# A minibinder against a bacterial DUF4902 protein

The target was a bacterial DUF4902 domain-containing protein, or possibly one domain of it. The site comprised its N-terminal strand, a neighbouring helix, and nearby strands and loops.

Target sequence: MEFFAIADIQTTPEQLQQLSVDKLNEYCADIEKVLHVEHENSSSIYCIWGEFTVHRQLINGGVRFSMPTCPNAFVWTITTGFDPAPEKVVIHGTINRTDHDADFIESIALFLDAWKAGLKRHFVDAG

The 68-residue starting binder: RKAFPFEWRGRGIILTASNIREIEELLADLVHQEGMTEEEAEDVLRQARETGQEELARGVEEVIRRLR

Co-folded model of the target and the binder:
């Protein structure tokens, strides 16, 4: 199951690649806090679904975050610079199941929407 | 904020959008990146109408118009 969000955020792939695991609660209101930072590509967070490990990977166009401790294998990417709207940011989320209840599906959509709002604040404040 | 679900190529797709313009932008991205055809877009339109998703239907109608 795949989730897509798009935002009018002026940024670059390189700036998206600087999003860090120690500031996840600043980028997304549904992340309450960062509990522990293991290294630059791994932290533990407390969010709306509870406690999870988050891994970070650099990808073409931006960054990937994954929850290796999530039973649904939740992964989300944040990218920019791709046609047809290279000036926009796309957030793409995936889970490995399609039979979840409607409330859970909605919670993932809202989580991506919270990321969109957090990134809008982050790049406005930085600019 | 609204979630707009549909099935496409055996995939469960959910667009997260605040308005019809964002729906159009996400659909345009799928057309450009994944090659959604006019026939496939018409199937998504049928799904949107059957499920009462007026905003998704309007966004897909605009995409179909651009494909023609």
């Amino acid at each position: 199951m795949e989730f897509f969000a798009i935002a009018d955020i002026q940024t670059t792939p390189e700036q998206l690649q600087q999003l860090s695991v120690d500031k996840l609660n600043e980028y997304c209101a549904d992340i309450e806090k960062v509990l522990h930072v293991e290294h630059e590509n791994s932290s533990s967070i407390y969010c709306i679904w509870g406690e999870f490990t988050v891994h970070r990977q650099l990808i073409n166009g931006g960054v990937r975050f994954s929850m290796p401790t999530c039973p649904n294998a939740f992964v989300w990417t944040i990218t920019t610079g791709f046609d047809p709207a290279p000036e926009k940011v796309v957030i793409h989320g995936t889970i490995n199941r399609t039979d979840h209840d409607a409330d859970f599906i909605e919670s993932i959509a809202l989580f991506l929407d919270a990321w969109k709002a957090g990134l809008k604040r982050h790049f406005v404040d930085a600019g | 904020r609204k979630a707009f679900p549909f099935e496409w190529r055996g995939r469960g797709i959910i667009l997260t959008a605040s308005n019809i313009r964002e729906i159009e932008e996400l659909l345009a991205d799928l057309v450009h990146q994944e090659g959604m055809t006019e026939e496939e877009a018409e199937d998504v339109l049928r799904q949107a109408r059957e499920t009462g998703q007026e905003e998704l239907a309007r966004g897909v109608e605009e995409v179909i118009r651009r494909l023609r």

All structures and binding outcomes here were predicted computationally, and none was measured in an experiment.

In the starting model, the binder's second strand paired with target Glu2 and Phe4 through backbone hydrogen bonds. Its first helix lay across target Phe4, Ala5 and Ile6 and reached the target loop at Asp83 and Pro84. Each candidate was made by mutating the running best binder and was ranked against it.

## The paired strand and the loop after it

The first candidate, G12T, made the modelled interaction stronger and became the running best. Binder Gly12 had offered only backbone hydrogen bonding to target Glu2. Threonine kept that and added a side chain against target Met1, while binder Thr16 gained contact with target Ala109 and a hydrogen bond to the backbone of target Phe4. Glycine is flexible and a poor strand former, so replacing it may have steadied the pairing.

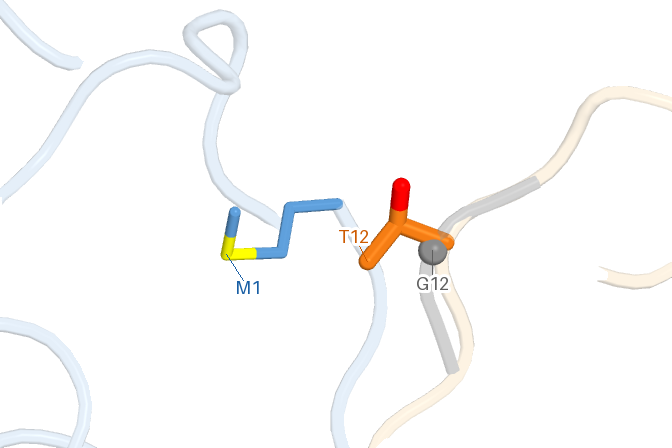
G12T beside target Met1, with the old residue in gray, the new side chain in orange and the target in blue. Each close-up shows one of several predicted models, with close polar atoms joined by dashes; only those that persist from model to model count as bonds in the text.

With S18A, the modelled interaction became much weaker, and serine stayed. In the binder loop after the strand, Ser18 had only grazed target Asp113 and Lys116, and alanine made no lasting contact. Binder Thr16 lost its added hydrogen bond, and binder Asp29 its packing against target Pro84. So light a contact hardly explains the size of the loss, though a polar side chain may help support this loop beside a charged surface.

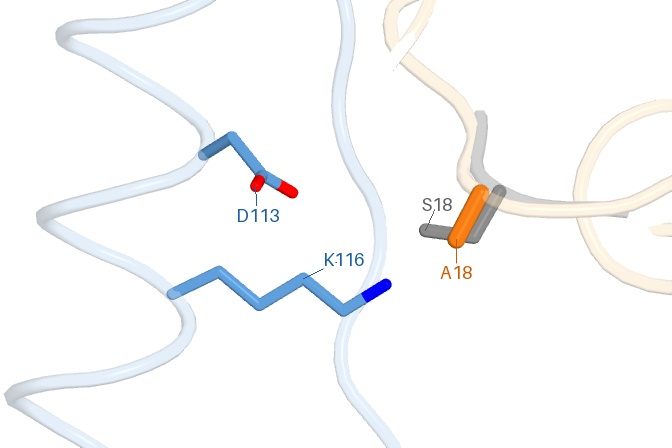
S18A near target Asp113 and Lys116.

T16I+S18E strengthened the modelled interaction, and both mutations were carried forward. Binder Ile16 retained threonine's backbone pairing and contact with target Ala109, and also reached target Phe3 and Leu112, a hydrophobic patch suited to isoleucine. Binder Glu18 formed salt bridges with target Lys116 and Lys120, despite the like charge of target Asp113 nearby. Binder Arg1 also gained salt bridges to target Glu106 and Asp113. Better burial and charge pairing are both plausible causes, but neither mutation was tested alone.

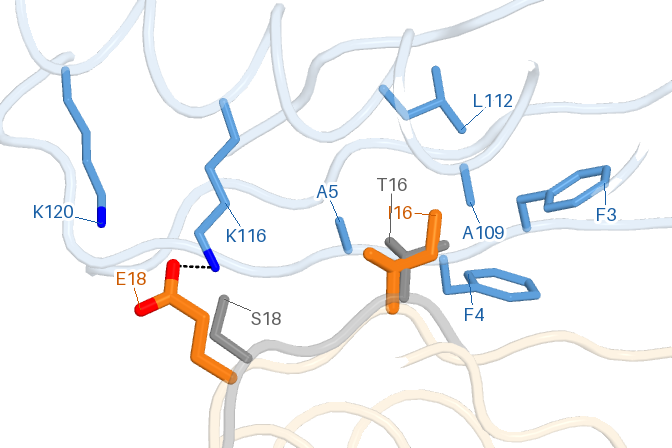
T16I+S18E with target Phe3, Ala109, Leu112, Lys116 and Lys120 among the surrounding residues.

## The helix over target Ile6

The next candidate, E22W+E25Q, gave a far weaker modelled interaction and was set aside. Both binder glutamates had rested against target Ile6, with Glu22 bridging to target Lys116 and Glu25 to target Lys88. Tryptophan touched target Ile6, Asp8 and Lys88, and glutamine touched target Ile6 and Ala85, but the salt bridges were gone. The cost could have come from lost charge pairing, the bulk of the indole, or both.

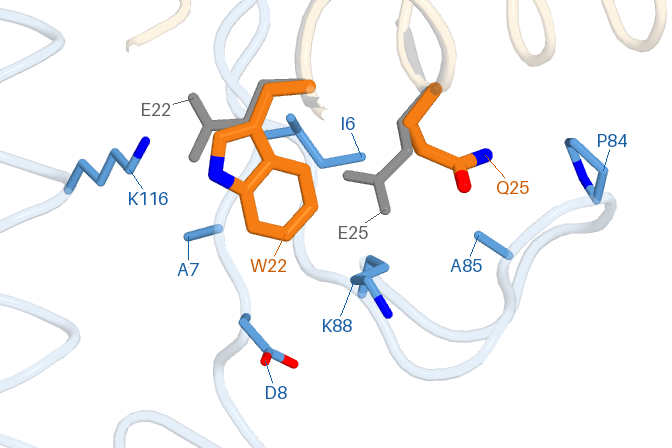
E22W+E25Q among target residues including Ile6, Asp8, Ala85, Lys88 and Lys116.

## The strand beside the target's N-terminus

I14F left the modelled interaction about the same, so it was not kept. Like binder Ile14, phenylalanine lay against target Met1 and Phe3 and preserved the backbone pairing. The ring also reached target Ile105, while binder Ile13 lost contact with target Glu2. A larger hydrophobic side chain apparently fitted without adding much.

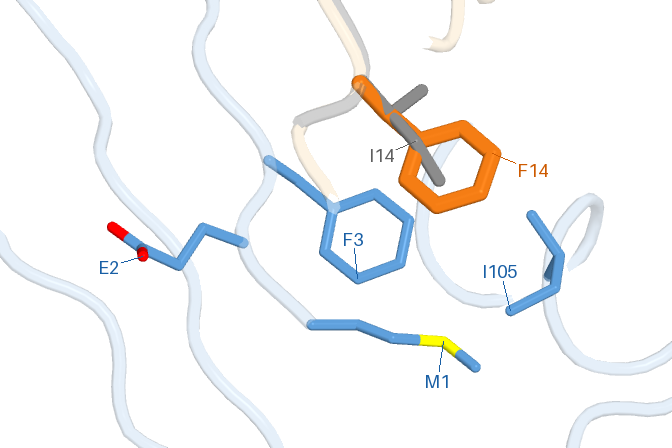
I14F beside target Met1, Glu2, Phe3 and Ile105.

After T12W, the modelled interaction was essentially unchanged, and threonine remained. Tryptophan gave up target Met1 and instead leaned on target His100 and hydrogen-bonded to it. The backbone still paired with target Glu2, which suggests that supporting the strand mattered more than the side chain's particular partner.

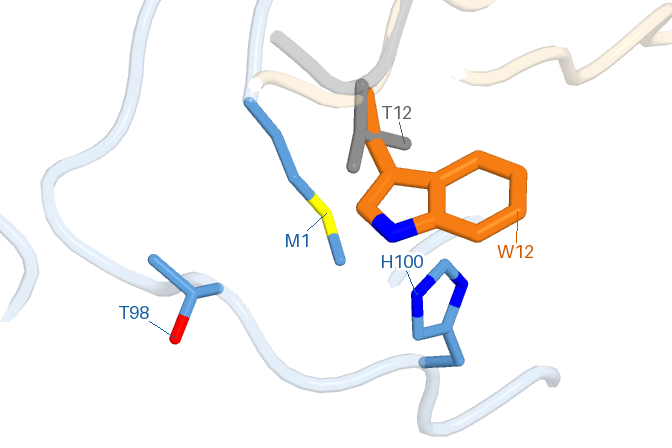
T12W with target Met1, Thr98 and His100.

T12V made no appreciable difference to the modelled interaction and was not adopted. Valine has nearly the shape of threonine and reproduced its contacts with target Met1 and Glu2, so the hydroxyl appeared dispensable.

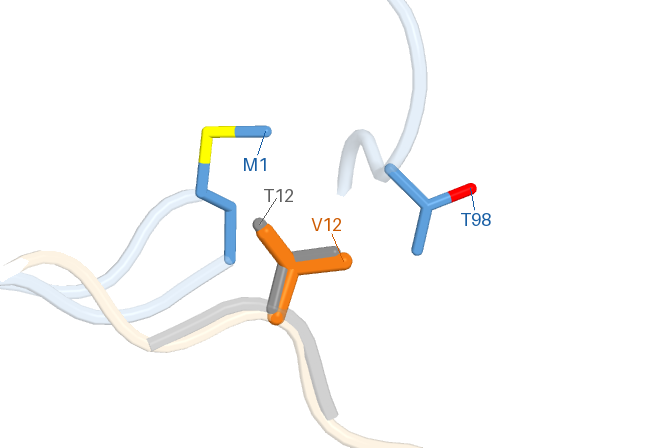
T12V near target Met1 and Thr98.

The modelled interaction got weaker with R11Y, so arginine was retained. Binder Arg11 had formed a salt bridge with target Glu2, which tyrosine scarcely reached, and binder Ile13 lost its contact with the same glutamate. A neutral ring was probably a poor substitute for a flexible cation beside that carboxylate.

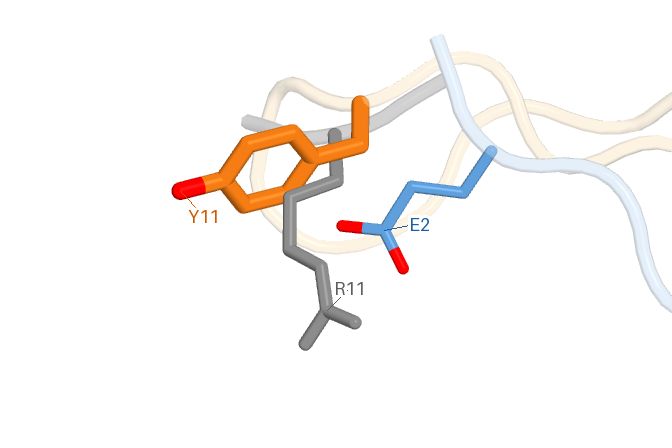
R11Y next to target Glu2.

## The helix from target Ile6 to Val90

E22H weakened the modelled interaction and was dropped. Histidine stayed against target Ile6 but lacked the glutamate's salt bridge to target Lys116. Binder Glu25 also came off target Ile6 and sat near the like charge of target Asp8. The missing bridge need not have been the cause, since the ring may have done its harm by disturbing this neighbour.

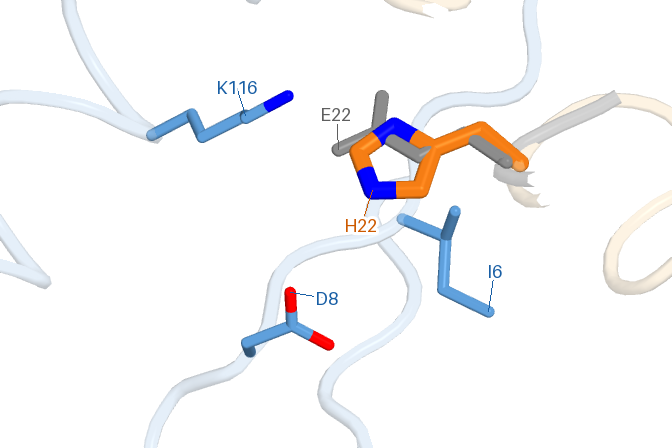
E22H with target Ile6, Asp8 and Lys116.

D29Y produced a stronger modelled interaction and joined the running best. Binder Asp29 had made only glancing contact with target Asp83, Pro84 and Val90, whereas tyrosine settled against Val90. Along the helix, binder Glu25 gained packing against target Lys88 and binder Gln33 against target Phe82, although binder Arg1 lost its bridge to target Glu106. The ring probably filled a partly hydrophobic space, and removing a negative charge near target Asp83 may also have helped.

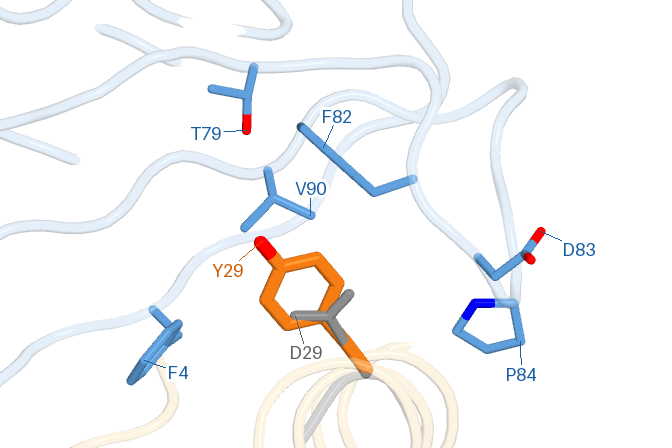
D29Y among target Phe4, Thr79, Phe82, Asp83, Pro84 and Val90.

## The strand face toward target Met1

With T12R+I14E, the modelled interaction held level, and neither mutation was kept. Binder Arg12 maintained contact with target Met1 and extended to target Thr98, hydrogen-bonding to its backbone. Binder Glu14 lay against target Met1 and Phe3 as isoleucine had, while binder Ile13 slipped off target Glu2. The backbone pairing survived at both mutated positions, which may explain why such different chemistry was tolerated.

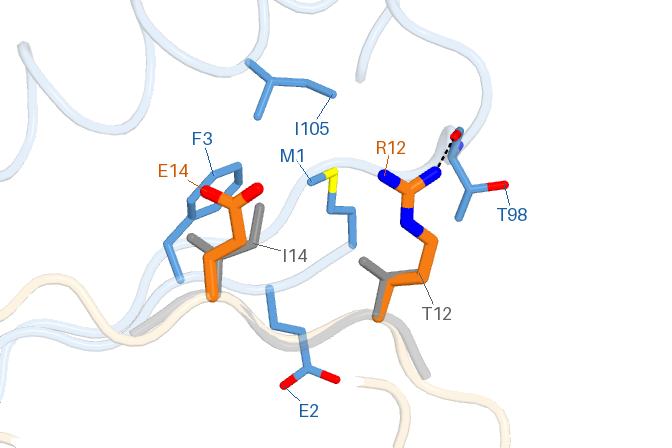
T12R+I14E beside target Met1, Glu2, Phe3, Thr98 and Ile105.

## The target's Asp83 loop and N-terminal strand

H32R left the modelled interaction much as it was, and histidine stayed. Binder His32, in the first helix, had rested against target Asp83 and Pro84. Arginine did the same and added a salt bridge to that aspartate. Such bridges often yield little when water competes for both charges, which may have been the case here.

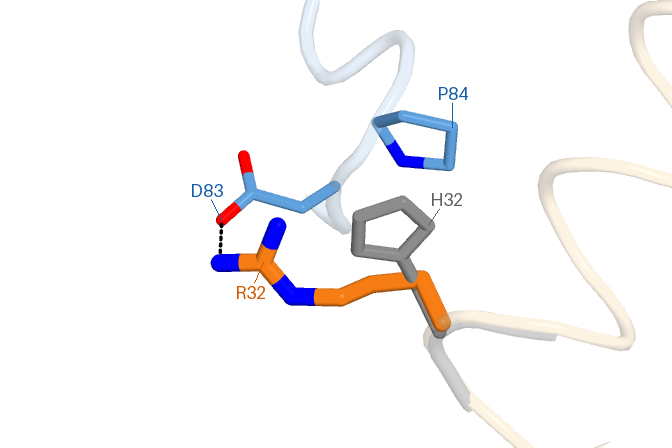
H32R against target Asp83 and Pro84.

For H32K, the modelled interaction was about equal to that of the running best, which stood. Lysine preserved the contacts with target Asp83 and Pro84 without forming a salt bridge, and elsewhere binder Arg21 came near the like charge of target Lys88. A positive charge at binder position 32 offered no evident advantage.

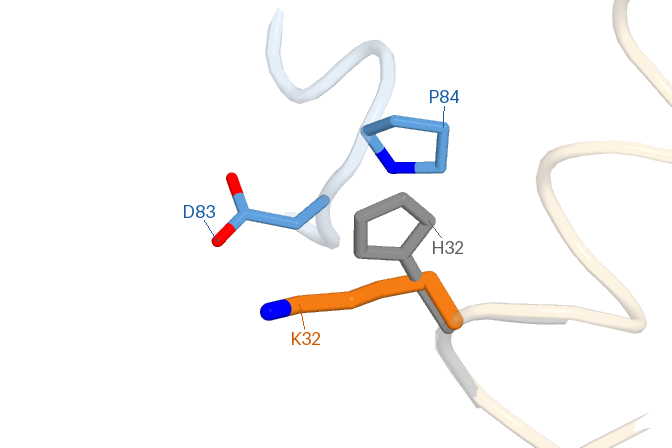
H32K beside target Asp83 and Pro84.

I14Y+E22Q brought no real change in the modelled interaction and was not carried forward. Tyrosine kept isoleucine's contacts and added target Ile105, while binder Ile16 traded target Leu112 for packing against target Phe4 and Ala5. Binder Gln22 stayed on target Ile6 without the bridge to target Lys116. Either that bridge was dispensable or the other changes made up for it.

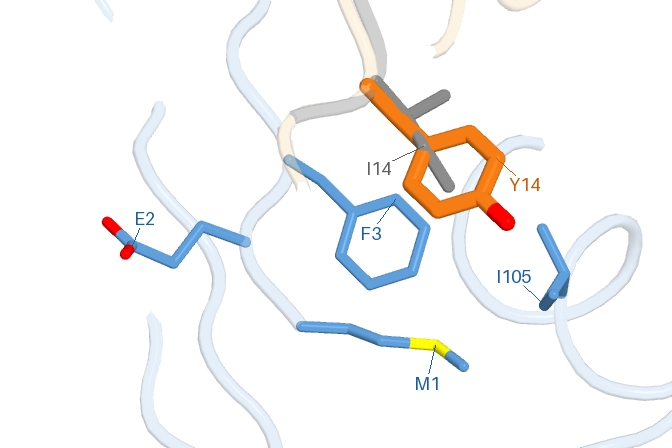
I14Y with target Met1, Glu2, Phe3 and Ile105.

The modelled interaction held steady with H32A, and the running best was unchanged. Even alanine touched target Asp83 and Pro84. Taken with arginine and lysine, this suggested that the helix brought the position close to the loop, with little depending on side-chain length or charge.

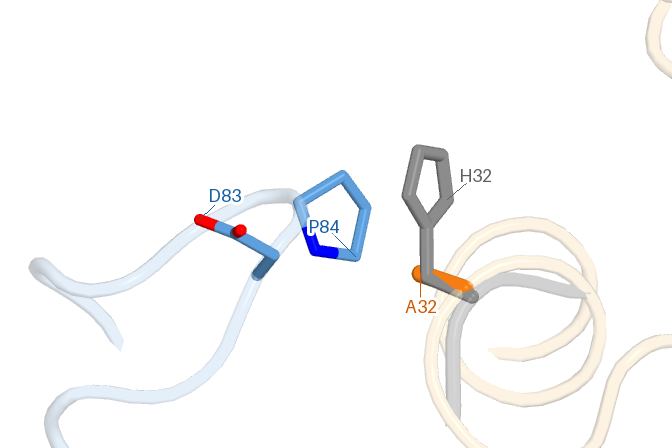
H32A next to target Asp83 and Pro84.

## The interface along target Met1 to Ile6

I13V+L26F made the modelled interaction far weaker and was rejected. Binder Ile13 had touched target Glu2 and Phe4 from the strand, and binder Leu26 had covered target Phe4, Ala5 and Ile6 from the helix. Each replacement held on to Phe4 alone. Binder Leu30 also lost target Phe4, and binder Glu25 its packing against target Lys88. Shrinking one side chain while enlarging the other probably upset the fit around target Phe4, but their shares of the loss could not be separated.

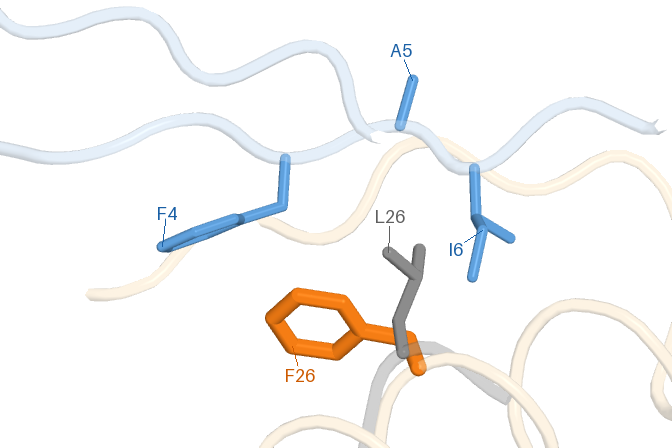
L26F beside target Phe4, Ala5 and Ile6.

E22I kept the modelled interaction at about the same strength and was not taken up. Isoleucine maintained contact with target Ile6 and gave up the salt bridge to target Lys116. An acid was therefore not essential at binder position 22, at least with binder Tyr29 present. Aliphatic packing may have compensated in a way that histidine's ring had not, although histidine was tested in an earlier background.

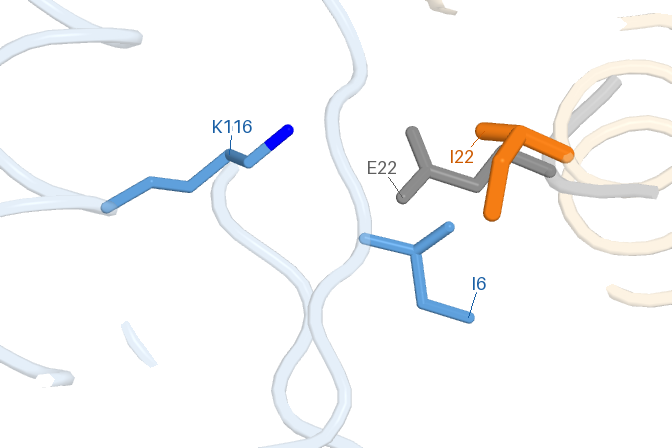
E22I with target Ile6 and Lys116.

T12V, now in the binder carrying Tyr29, did not noticeably shift the modelled interaction, and threonine was kept. Valine preserved the contact with target Met1 and the backbone pairing with target Glu2, and also touched target Thr98. As before, the two β-branched residues seemed interchangeable.

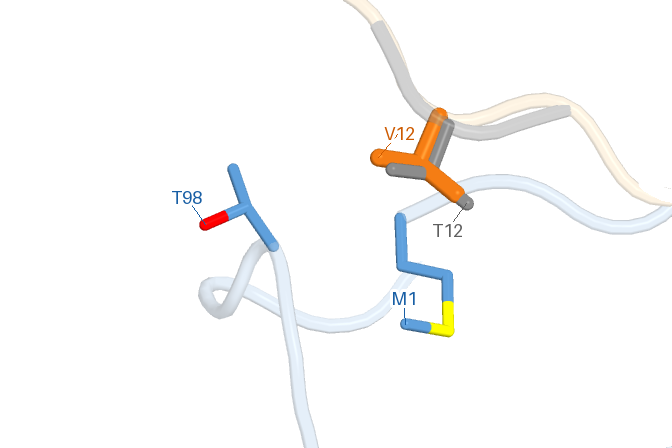
T12V alongside target Met1 and Thr98.

## The whole interface

The best candidate overall was G12T+T16I+S18E+D29Y. Its modelled interaction was far stronger than that of the starting binder, and its interface was predicted with confidence.

Final sequence: RKAFPFEWRGRTIILIAENIREIEELLAYLVHQEGMTEEEAEDVLRQARETGQEELARGVEEVIRRLR

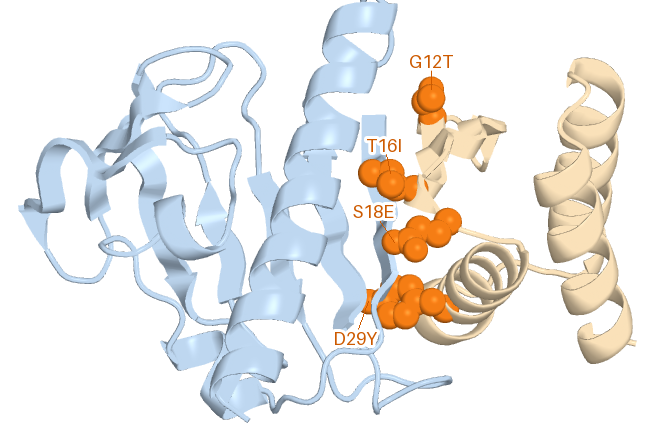
The final complex, with the target in pale blue, the binder in pale orange and the side chains that differ from the start as orange spheres.

The predictions favor a binder strand paired with the backbone of target Glu2 and Phe4. Binder position 12 did better with threonine than glycine, and valine or tryptophan served about equally, while position 14 accepted varied side chains. Binder position 11 preferred arginine to tyrosine opposite target Glu2. Isoleucine at 16, against target Phe3, Ala109 and Leu112, and glutamate at 18, near target Lys116, were favored as a pair.

On the binder helix, the predictions favor tyrosine at 29 against target Val90, and retaining Leu26 and Leu30, which joined the strand's Ile13 around target Phe4. Binder position 22 worked with glutamate or isoleucine against target Ile6. Binder Glu25 seems worth keeping opposite target Lys88, though it was never mutated alone, and binder position 32 was permissive.

The binder changes to avoid, on these predictions, are a return to glycine at 12, tyrosine at 11, alanine at 18, histidine at 22, and the combinations E22W+E25Q and I13V+L26F.